Engineer: The target is a bacterial four-helix bundle protein: MNNKYSDLEERTEKFSLSVRDFCFSLKKDIINNEYIKQLIRAAGSIGANYIEANDGLGNKDKKMKIRISKKEAKESAYWLKHLLVNESGDAEKKRHELISEANQLVLIFASILRKLDD

The starting nanobody is: QWQLVESGGGLVQAGGSLRLSCTASGRSLSRLVIGWYRQTAGNEREWVAYIEDDGDTGYADSVKGRFTISRDNAKNTVYLQMNSLKPEDTAVYYCAAFDYDPNTDDLNKPKISWGQGTPVTVSS

Computed backbone of the complex, before any changes:
Amino acid sequence: MNNKYSDLEERTEKFSLSVRDFCFSLKKDIINNEYIKQLIRAAGSIGANYIEANDGLGNKDKKMKIRISKKEAKESAYWLKHLLVNESGDAEKKRHELISEANQLVLIFASILRKLDD
Amino acid sequence: QWQLVESGGGLVQAGGSLRLSCTASGRSLSRLVIGWYRQTAGNEREWVAYIEDDGDTGYADSVKGRFTISRDNAKNTVYLQMNSLKPEDTAVYYCAAFDYDPNTDDLNKPKISWGQGTPVTVSS
């Protein structure tokens, strides 16, 4: 089994699925639906671009895709902050957990980009 | 091989200020992505702030506007300035560097180097 690409790819996939499941649990309204659309796109794009970066690209193209993954992680945190959640403590706790994970992905991608600049 | 050392923690009254320092020996921090985390008993470490090698920063919502992360490359140090402290800020604060093991090329497994932690207690 090729573990070289699985840990971070799995982590980004898990993040996207966690965001999807969180958004599914939210009450729908016309304003919040727009924020949810932006968040779902951004969260899914993190892993999609990272997988593409790992798919045999040259160093310059790999860096470009990882920069996109980093940008989408920052954007995911942004939309998570804007979501309208109910007053449930569980929902607010989950939102904060997802924001924390998004920011940790930013740190991870920033460190990868630094390594590739060697 | 190289180490992160936090300092500056202590006991402070609510509304007060503290500045935490994260200093490295054996490696330059200027090219690293640095995060601050905090931990209360029985809980996982909570992300607080980060500073990238290019100077971009991010903050947890609970500290935004009150905490400021900064870098002094001449002193090989990253700071966390904590103002308007609340009892809820009581925790052990950890500095973390996100990097890679120089002996591997596995980009999927970033190495996280942690400091020992510095306790902060905010009394009401």
């Amino acid at each position: 089994m090729n573990n070289k690409y699985s840990d971070l790819e799995e982590r980004t996939e898990k993040f996207s699925l966690s965001v999807r499941d969180f958004c599914f649990s939210l009450k729908k309204d016309i304003i919040n639906n727009e924020y949810i659309k932006q968040l779902i796109r951004a969260a899914g794009s993190i892993g999609a671009n990272y997988i593409e970066a790992n798919d045999g690209l040259g160093n310059k193209d790999k860096k470009m895709k990882i920069r996109i993954s980093k940008k989408e992680a920052k954007e995911s945190a942004y939309w998570l902050k804007h979501l309208l959640v109910n007053e449930s403590g569980d929902a607010e706790k989950k939102r904060h957990e997802l924001i924390s994970e998004a920011n940790q992905l930013v740190l991870i991608f920033a460190s990868i980009l630094r390594k590739l600049d060697d | 091989q190289w180490q992160l050392v936090e300092s500056g923690g202590g006991l402070v009254q609510a509304g007060g200020s503290l500045r935490l320092s994260c200093t490295a020996s054996g490696r330059s921090l200027s090219r690293l992505v640095i995060g601050w985390y905090r931990q209360t008993a029985g809980n996982e470490r909570e992300w607080v702030a980060y500073i990238e090698d290019d100077g971009d920063t991010g903050y947890a919502d609970s500290v935004k506007g009150r905490f400021t992360i900064s870098r002094d490359n001449a002193k090989n140090t990253v700071y966390l300035q904590m103002n308007s402290l609340k009892p809820e800020d009581t925790a052990v604060y950890y500095c973390a560097a996100f990097d890679y093991d120089p002996n591997t090329d596995d980009l999927n497994k970033p190495k996280i180097s942690w400091g020992q932690g510095t306790p902060v207690t905010v009394s009401s």

Where do they meet?

Analyst: Mainly along the target helix spanning Asn103 to Lys115. All structures and binding changes here are computed predictions, not observations. Numbering is sequential along each chain, not by an antibody scheme.

Binder Val33, Tyr50 and Phe98 gather around target Leu107, while binder Tyr100, Leu107 and Pro110 cover the patch around target Ile108 and Ile112. Beside this hydrophobic core, binder Glu52 forms salt bridges with target Lys70 and Lys74. The binder's CDR3 loop also reaches target Asp7 and Tyr50.

Engineer: What does Asp101Pro do in CDR3?

Analyst: Predicted affinity increases greatly, and this mutant becomes the running best. Neither residue has a steady target contact. Elsewhere, binder Trp47 gains a backbone hydrogen bond to target Ser100, while target Arg114 loses its salt bridge with binder Asp53 and now has binder Arg27 nearby. These mixed changes don't explain the gain. Proline restricts the backbone, so it may hold the loop in a useful shape.

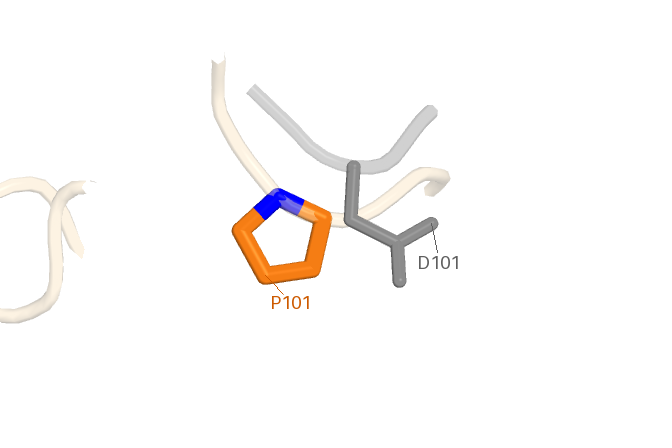
Asp101Pro, with the old side chain gray and the new one orange; target residues, blue in close-ups, are too distant to appear. Here and below, any dashes link polar atoms that lie close in one sampled model; some don't hold up in repeat predictions, and the text doesn't count them.

Engineer: And Lys109Ser, further along that loop?

Analyst: It brings a large predicted loss. In the running best, the lysine only grazes target Ser6 and Asp7, yet with serine the binder cannot be placed reliably. A positive charge near Asp7 may matter more than that light contact suggests.

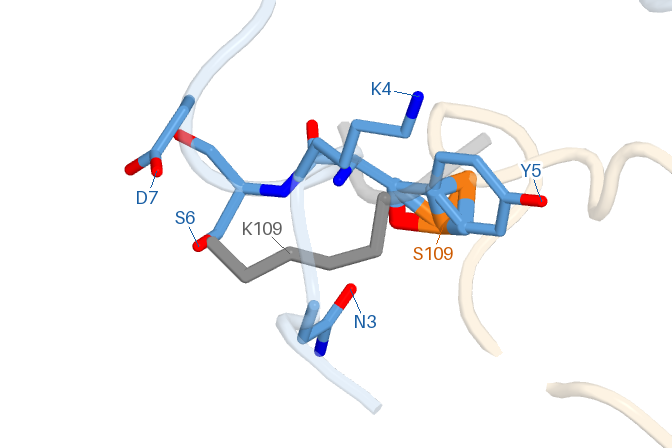
Lys109Ser beside target Asn3 through Asp7.

Engineer: How does Leu107Tyr fare?

Analyst: Predicted affinity is far lower. This CDR3 leucine rests against target Ile112, and the mutant has no dependable bound arrangement to inspect. A larger ring with a polar tip may fit poorly in the leucine's space.

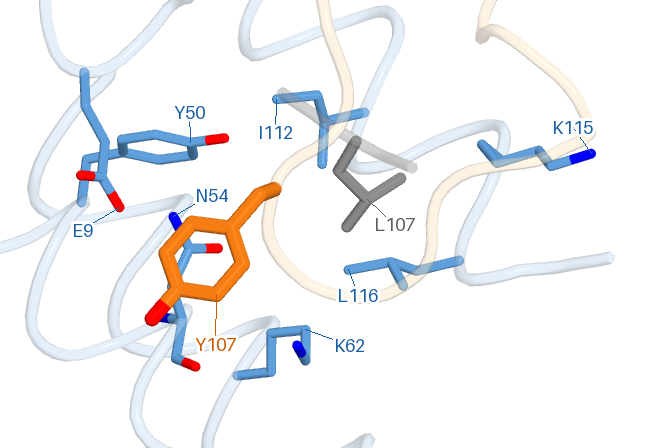
Leu107Tyr laid onto the earlier design's pose, among target residues including Tyr50, Lys62, Ile112 and Lys115.

Engineer: What about Asp105His + Asn108Thr, both in CDR3?

Analyst: Predicted affinity decreases. Binder position 105 makes no lasting contact either way. Binder Asn108 touches target Asp7 and Tyr50, hydrogen-bonds to that tyrosine, and pairs backbone to backbone with target Leu8. Threonine merely brushes target Leu8, Tyr50 and Asn54. The lost hydrogen bonds are a plausible cause, though this pair cannot separate the two mutations.

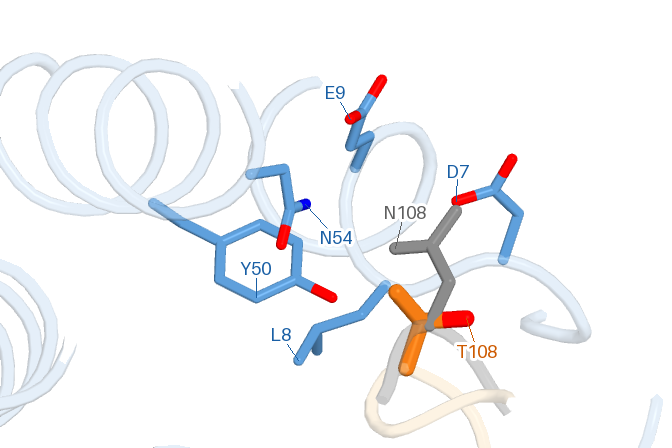
The pair's Asn108Thr mutation, near target Leu8, Tyr50 and Asn54.

Engineer: And Asn108Thr by itself?

Analyst: It ranks far lower than the running best. Threonine keeps the backbone bond to target Leu8 and still touches target Tyr50, but loses the hydrogen bond to it and the contact with target Asp7. Binder Tyr37 also loses its hydrogen bond to target Gln104. The shorter, branched side chain probably cannot stand in for asparagine's amide. The contacts don't explain why the double mutant suffers less.

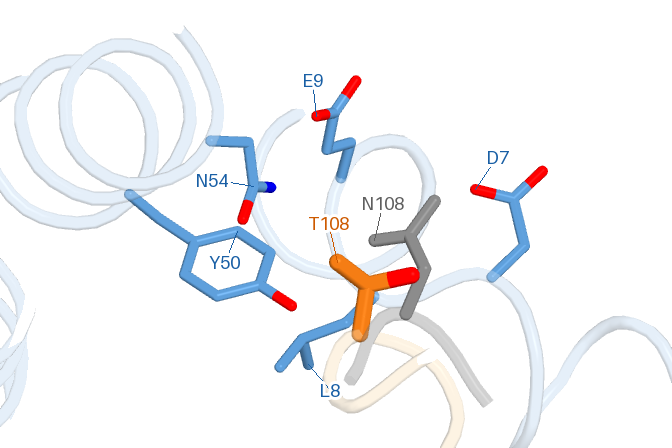
Asn108Thr with target Asp7, Leu8, Glu9, Tyr50 and Asn54.

Engineer: What happens with Gly35Tyr + Tyr50Ala, in CDR1 and CDR2?

Analyst: Predicted affinity decreases sharply. Binder Tyr50 lies against target Leu107, which binder Gly35 just reaches, and the mutant yields no trustworthy complex. Removing one ring may leave a gap, and adding the other may crowd the interface, but their effects cannot be told apart.

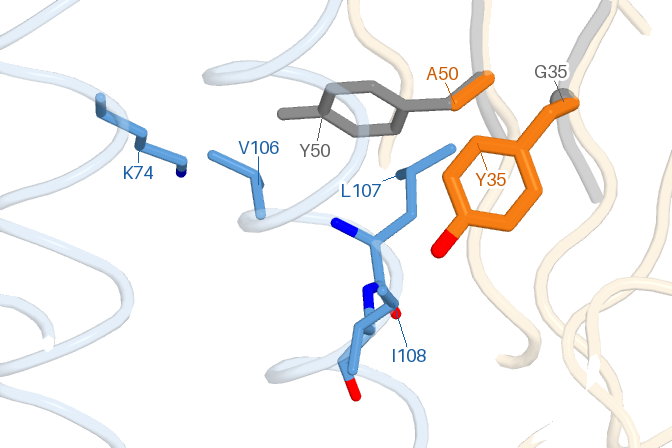
Gly35Tyr + Tyr50Ala laid onto the earlier design's pose, with target Lys74, Val106, Leu107 and Ile108.

Engineer: How about Tyr50Leu + Thr104Glu?

Analyst: The predicted loss is large. Beforehand, binder Tyr50 meets target Leu107, and Thr104 in CDR3 skims target Lys115. Afterward, the binder's placement is uncertain. Keeping a hydrophobic side chain and offering the lysine an acid looks chemically reasonable, but either mutation could be responsible.

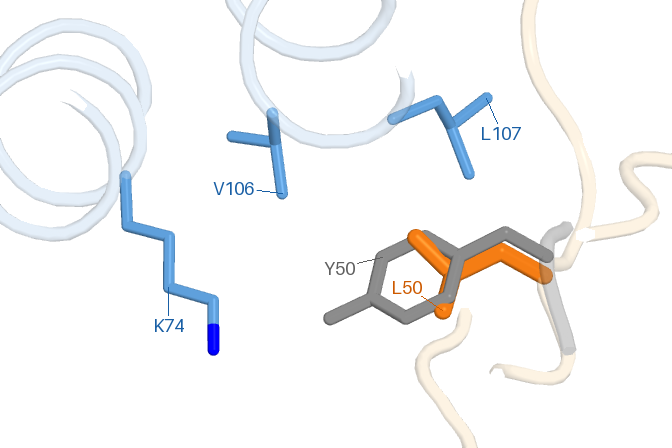
Tyr50Leu near target Lys74, Val106 and Leu107.

Engineer: And Tyr50Trp + Leu107Trp?

Analyst: This mutant ranks far lower too, so the running best still carries only Asp101Pro. Binder Tyr50 contacts target Leu107 and binder Leu107 contacts target Ile112, whereas no convincing docked structure emerges with the tryptophans. Excess bulk at binder position 107 would agree with the tyrosine result, although position 50 may contribute.

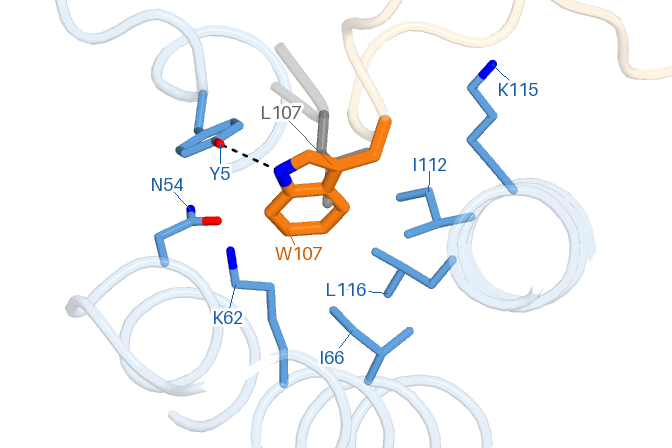
Leu107Trp among target residues including Lys62, Ile66, Ile112 and Leu116.

Engineer: What comes of Val33Pro + Lys111Tyr?

Analyst: Predicted affinity is higher, and both mutations join the running best. In CDR1, proline touches target Leu107, Ala110 and Ser111, just as valine does. In CDR3, tyrosine reaches target Asn3, where lysine has no steady partner. Binder Tyr50 adds contacts with target Asn103 and Val106, and binder Glu52 gains a salt bridge to target Lys74 while leaving target Ala110. Binder Tyr37 loses its hydrogen bond to target Gln104. Neither mutation earns individual credit from this comparison.

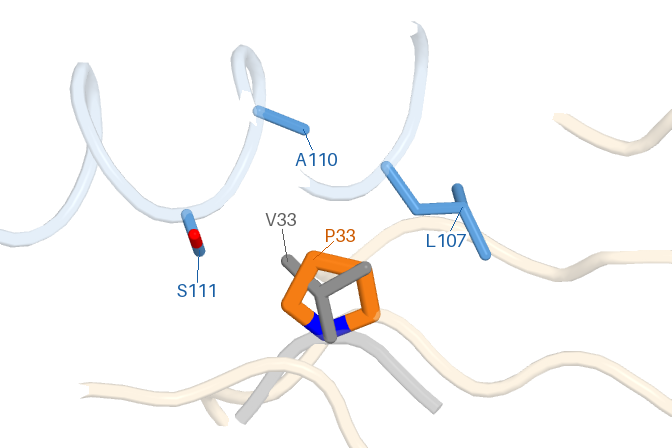
Val33Pro facing target Leu107, Ala110 and Ser111.

Engineer: What if Pro33Val restores the valine, leaving binder Tyr111 in place?

Analyst: Predicted affinity is much lower, so proline stays. This isolates its value alongside Tyr111. Both side chains meet target Leu107, Ala110 and Ser111, so their direct partners don't explain the difference. With valine, binder Tyr50 loses target Asn103 and binder Gly42 loses a backbone hydrogen bond to target Lys93, though other contacts appear. Proline may shape CDR1 so that the wider surface sits better.

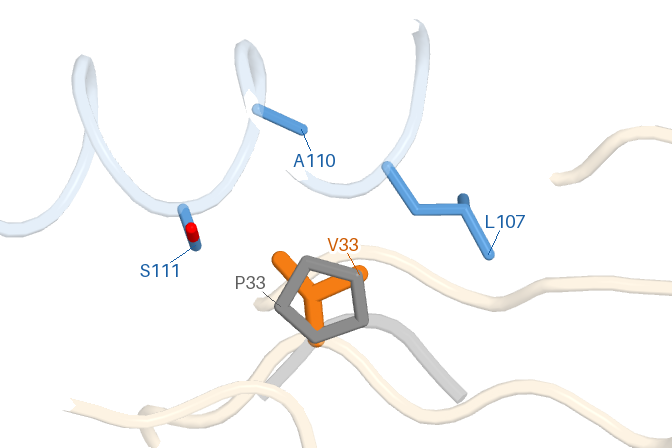
Pro33Val facing target Leu107, Ala110 and Ser111.

Engineer: What does Glu52Met do in CDR2?

Analyst: It gives a predicted loss. Methionine trades the salt bridges with target Lys70 and Lys74 for nonpolar contact with target Leu107 and Ala110. Binder Tyr50 also loses touch with target Asn103 and Val106. Next to those lysines, a negative charge appears worth more than extra hydrophobic surface.

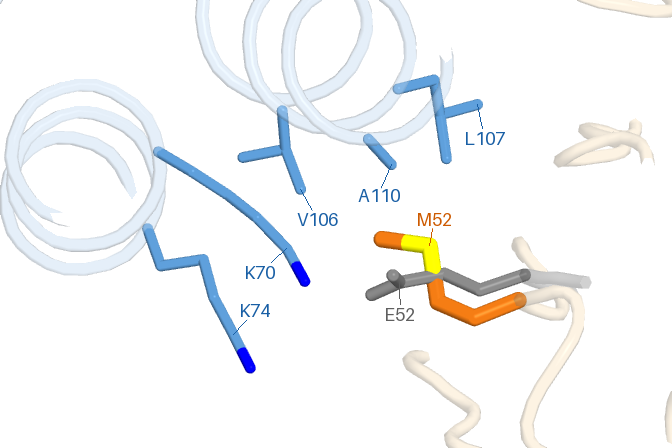
Glu52Met with target Lys70, Lys74, Val106, Leu107 and Ala110.

Engineer: How does Asn108Thr behave on the current running best?

Analyst: Predicted affinity decreases here as well. The backbone bond to target Leu8 survives, but asparagine's hydrogen bonds and packing with target Tyr50 disappear. Binder Gly42 also loses its bond to target Lys93, and binder Tyr111 leaves target Asn3. Again, the amide seems to suit the target tyrosine better.

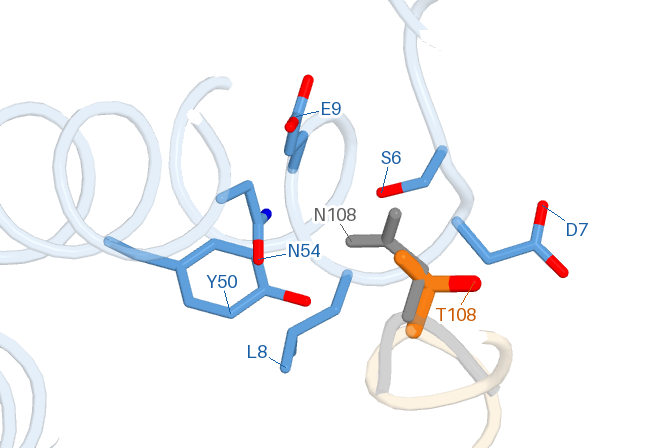
Asn108Thr beside target Ser6 through Glu9, Tyr50 and Asn54.

Engineer: And Phe98His + Asn108Thr?

Analyst: The pair ranks lower. In CDR3, Phe98 spans target Gln104, Leu107 and Ile108, while the smaller, more polar histidine keeps only Leu107. Threonine retains backbone hydrogen bonds with target Leu8 and Tyr50, but lacks asparagine's additional bond and packing against that tyrosine. Since Asn108Thr already ranks lower alone, histidine's own effect is unclear.

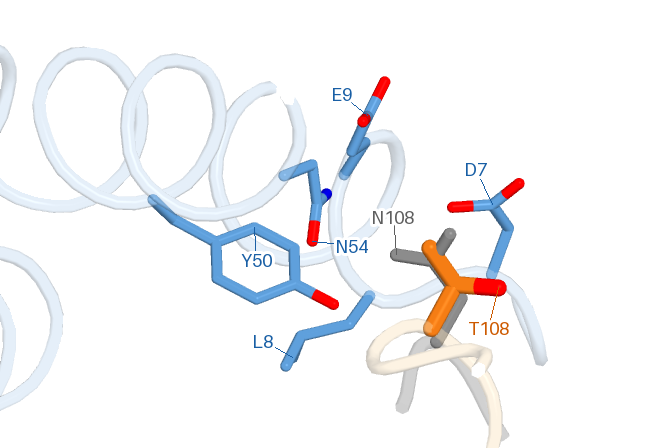
The Asn108Thr mutation of this pair, near target Asp7, Leu8 and Tyr50.

Engineer: What about reversing a CDR1 charge with Arg31Glu?

Analyst: Predicted affinity is about the same, and arginine stays. It lies against the like-charged target Arg114 but forms a salt bridge with target Asp118. Glutamate instead makes a salt bridge and a backbone hydrogen bond with Arg114. Exchanging one charged partner for another, with some peripheral contacts lost, may roughly balance out.

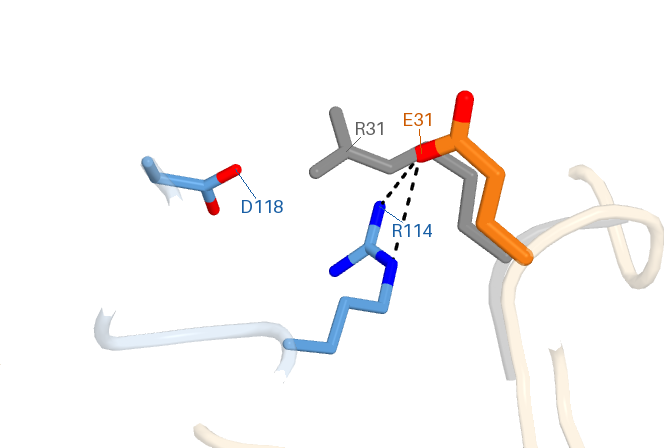
Arg31Glu with target Arg114 and Asp118.

Engineer: And Thr104Gln?

Analyst: It ranks about level, leaving the running best unchanged. Either residue makes a backbone hydrogen bond with target Lys115, which may explain the tolerance. Binder Asn108 gains a hydrogen bond to target Asn54, without a clear predicted benefit.

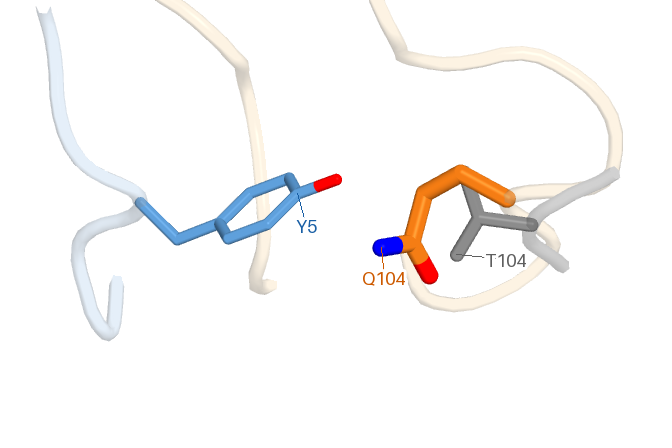
Thr104Gln near target Tyr5.

Engineer: Which design ranks highest overall?

Analyst: The one carrying Val33Pro + Asp101Pro + Lys111Tyr, with a confidently modelled interface and far higher predicted affinity than the start: QWQLVESGGGLVQAGGSLRLSCTASGRSLSRLPIGWYRQTAGNEREWVAYIEDDGDTGYADSVKGRFTISRDNAKNTVYLQMNSLKPEDTAVYYCAAFDYPPNTDDLNKPYISWGQGTPVTVSS

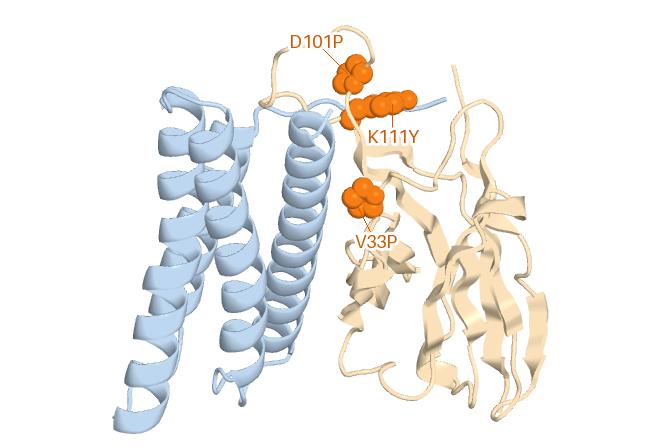
The whole final complex, with the target pale blue, the binder pale orange and the side chains from Val33Pro, Asp101Pro and Lys111Tyr as orange spheres.

Engineer: What does this target want from a binder?

Analyst: The predictions favor close hydrophobic cover of target Leu107, Ile108 and Ile112, supplied by binder Pro33, Tyr50, Phe98, Tyr100, Leu107 and Pro110. Prolines at binder positions 33 and 101 give the clearest predicted gains, perhaps through loop shape, and Pro101 touches target Tyr5 in the final complex. Binder Tyr111 is carried along without evidence of a benefit of its own.

Around that core, they favor an acid at binder position 52 for target Lys70 and Lys74, asparagine at binder 108 for target Tyr50, and lysine over serine at binder 109. The binder tolerates glutamate at 31 and glutamine at 104. The predictions argue against tyrosine at its position 107, threonine at 108 and trading the charge at 52 for nonpolar contact. Replacing binder Tyr50 also looks risky, although that evidence comes only from double mutants.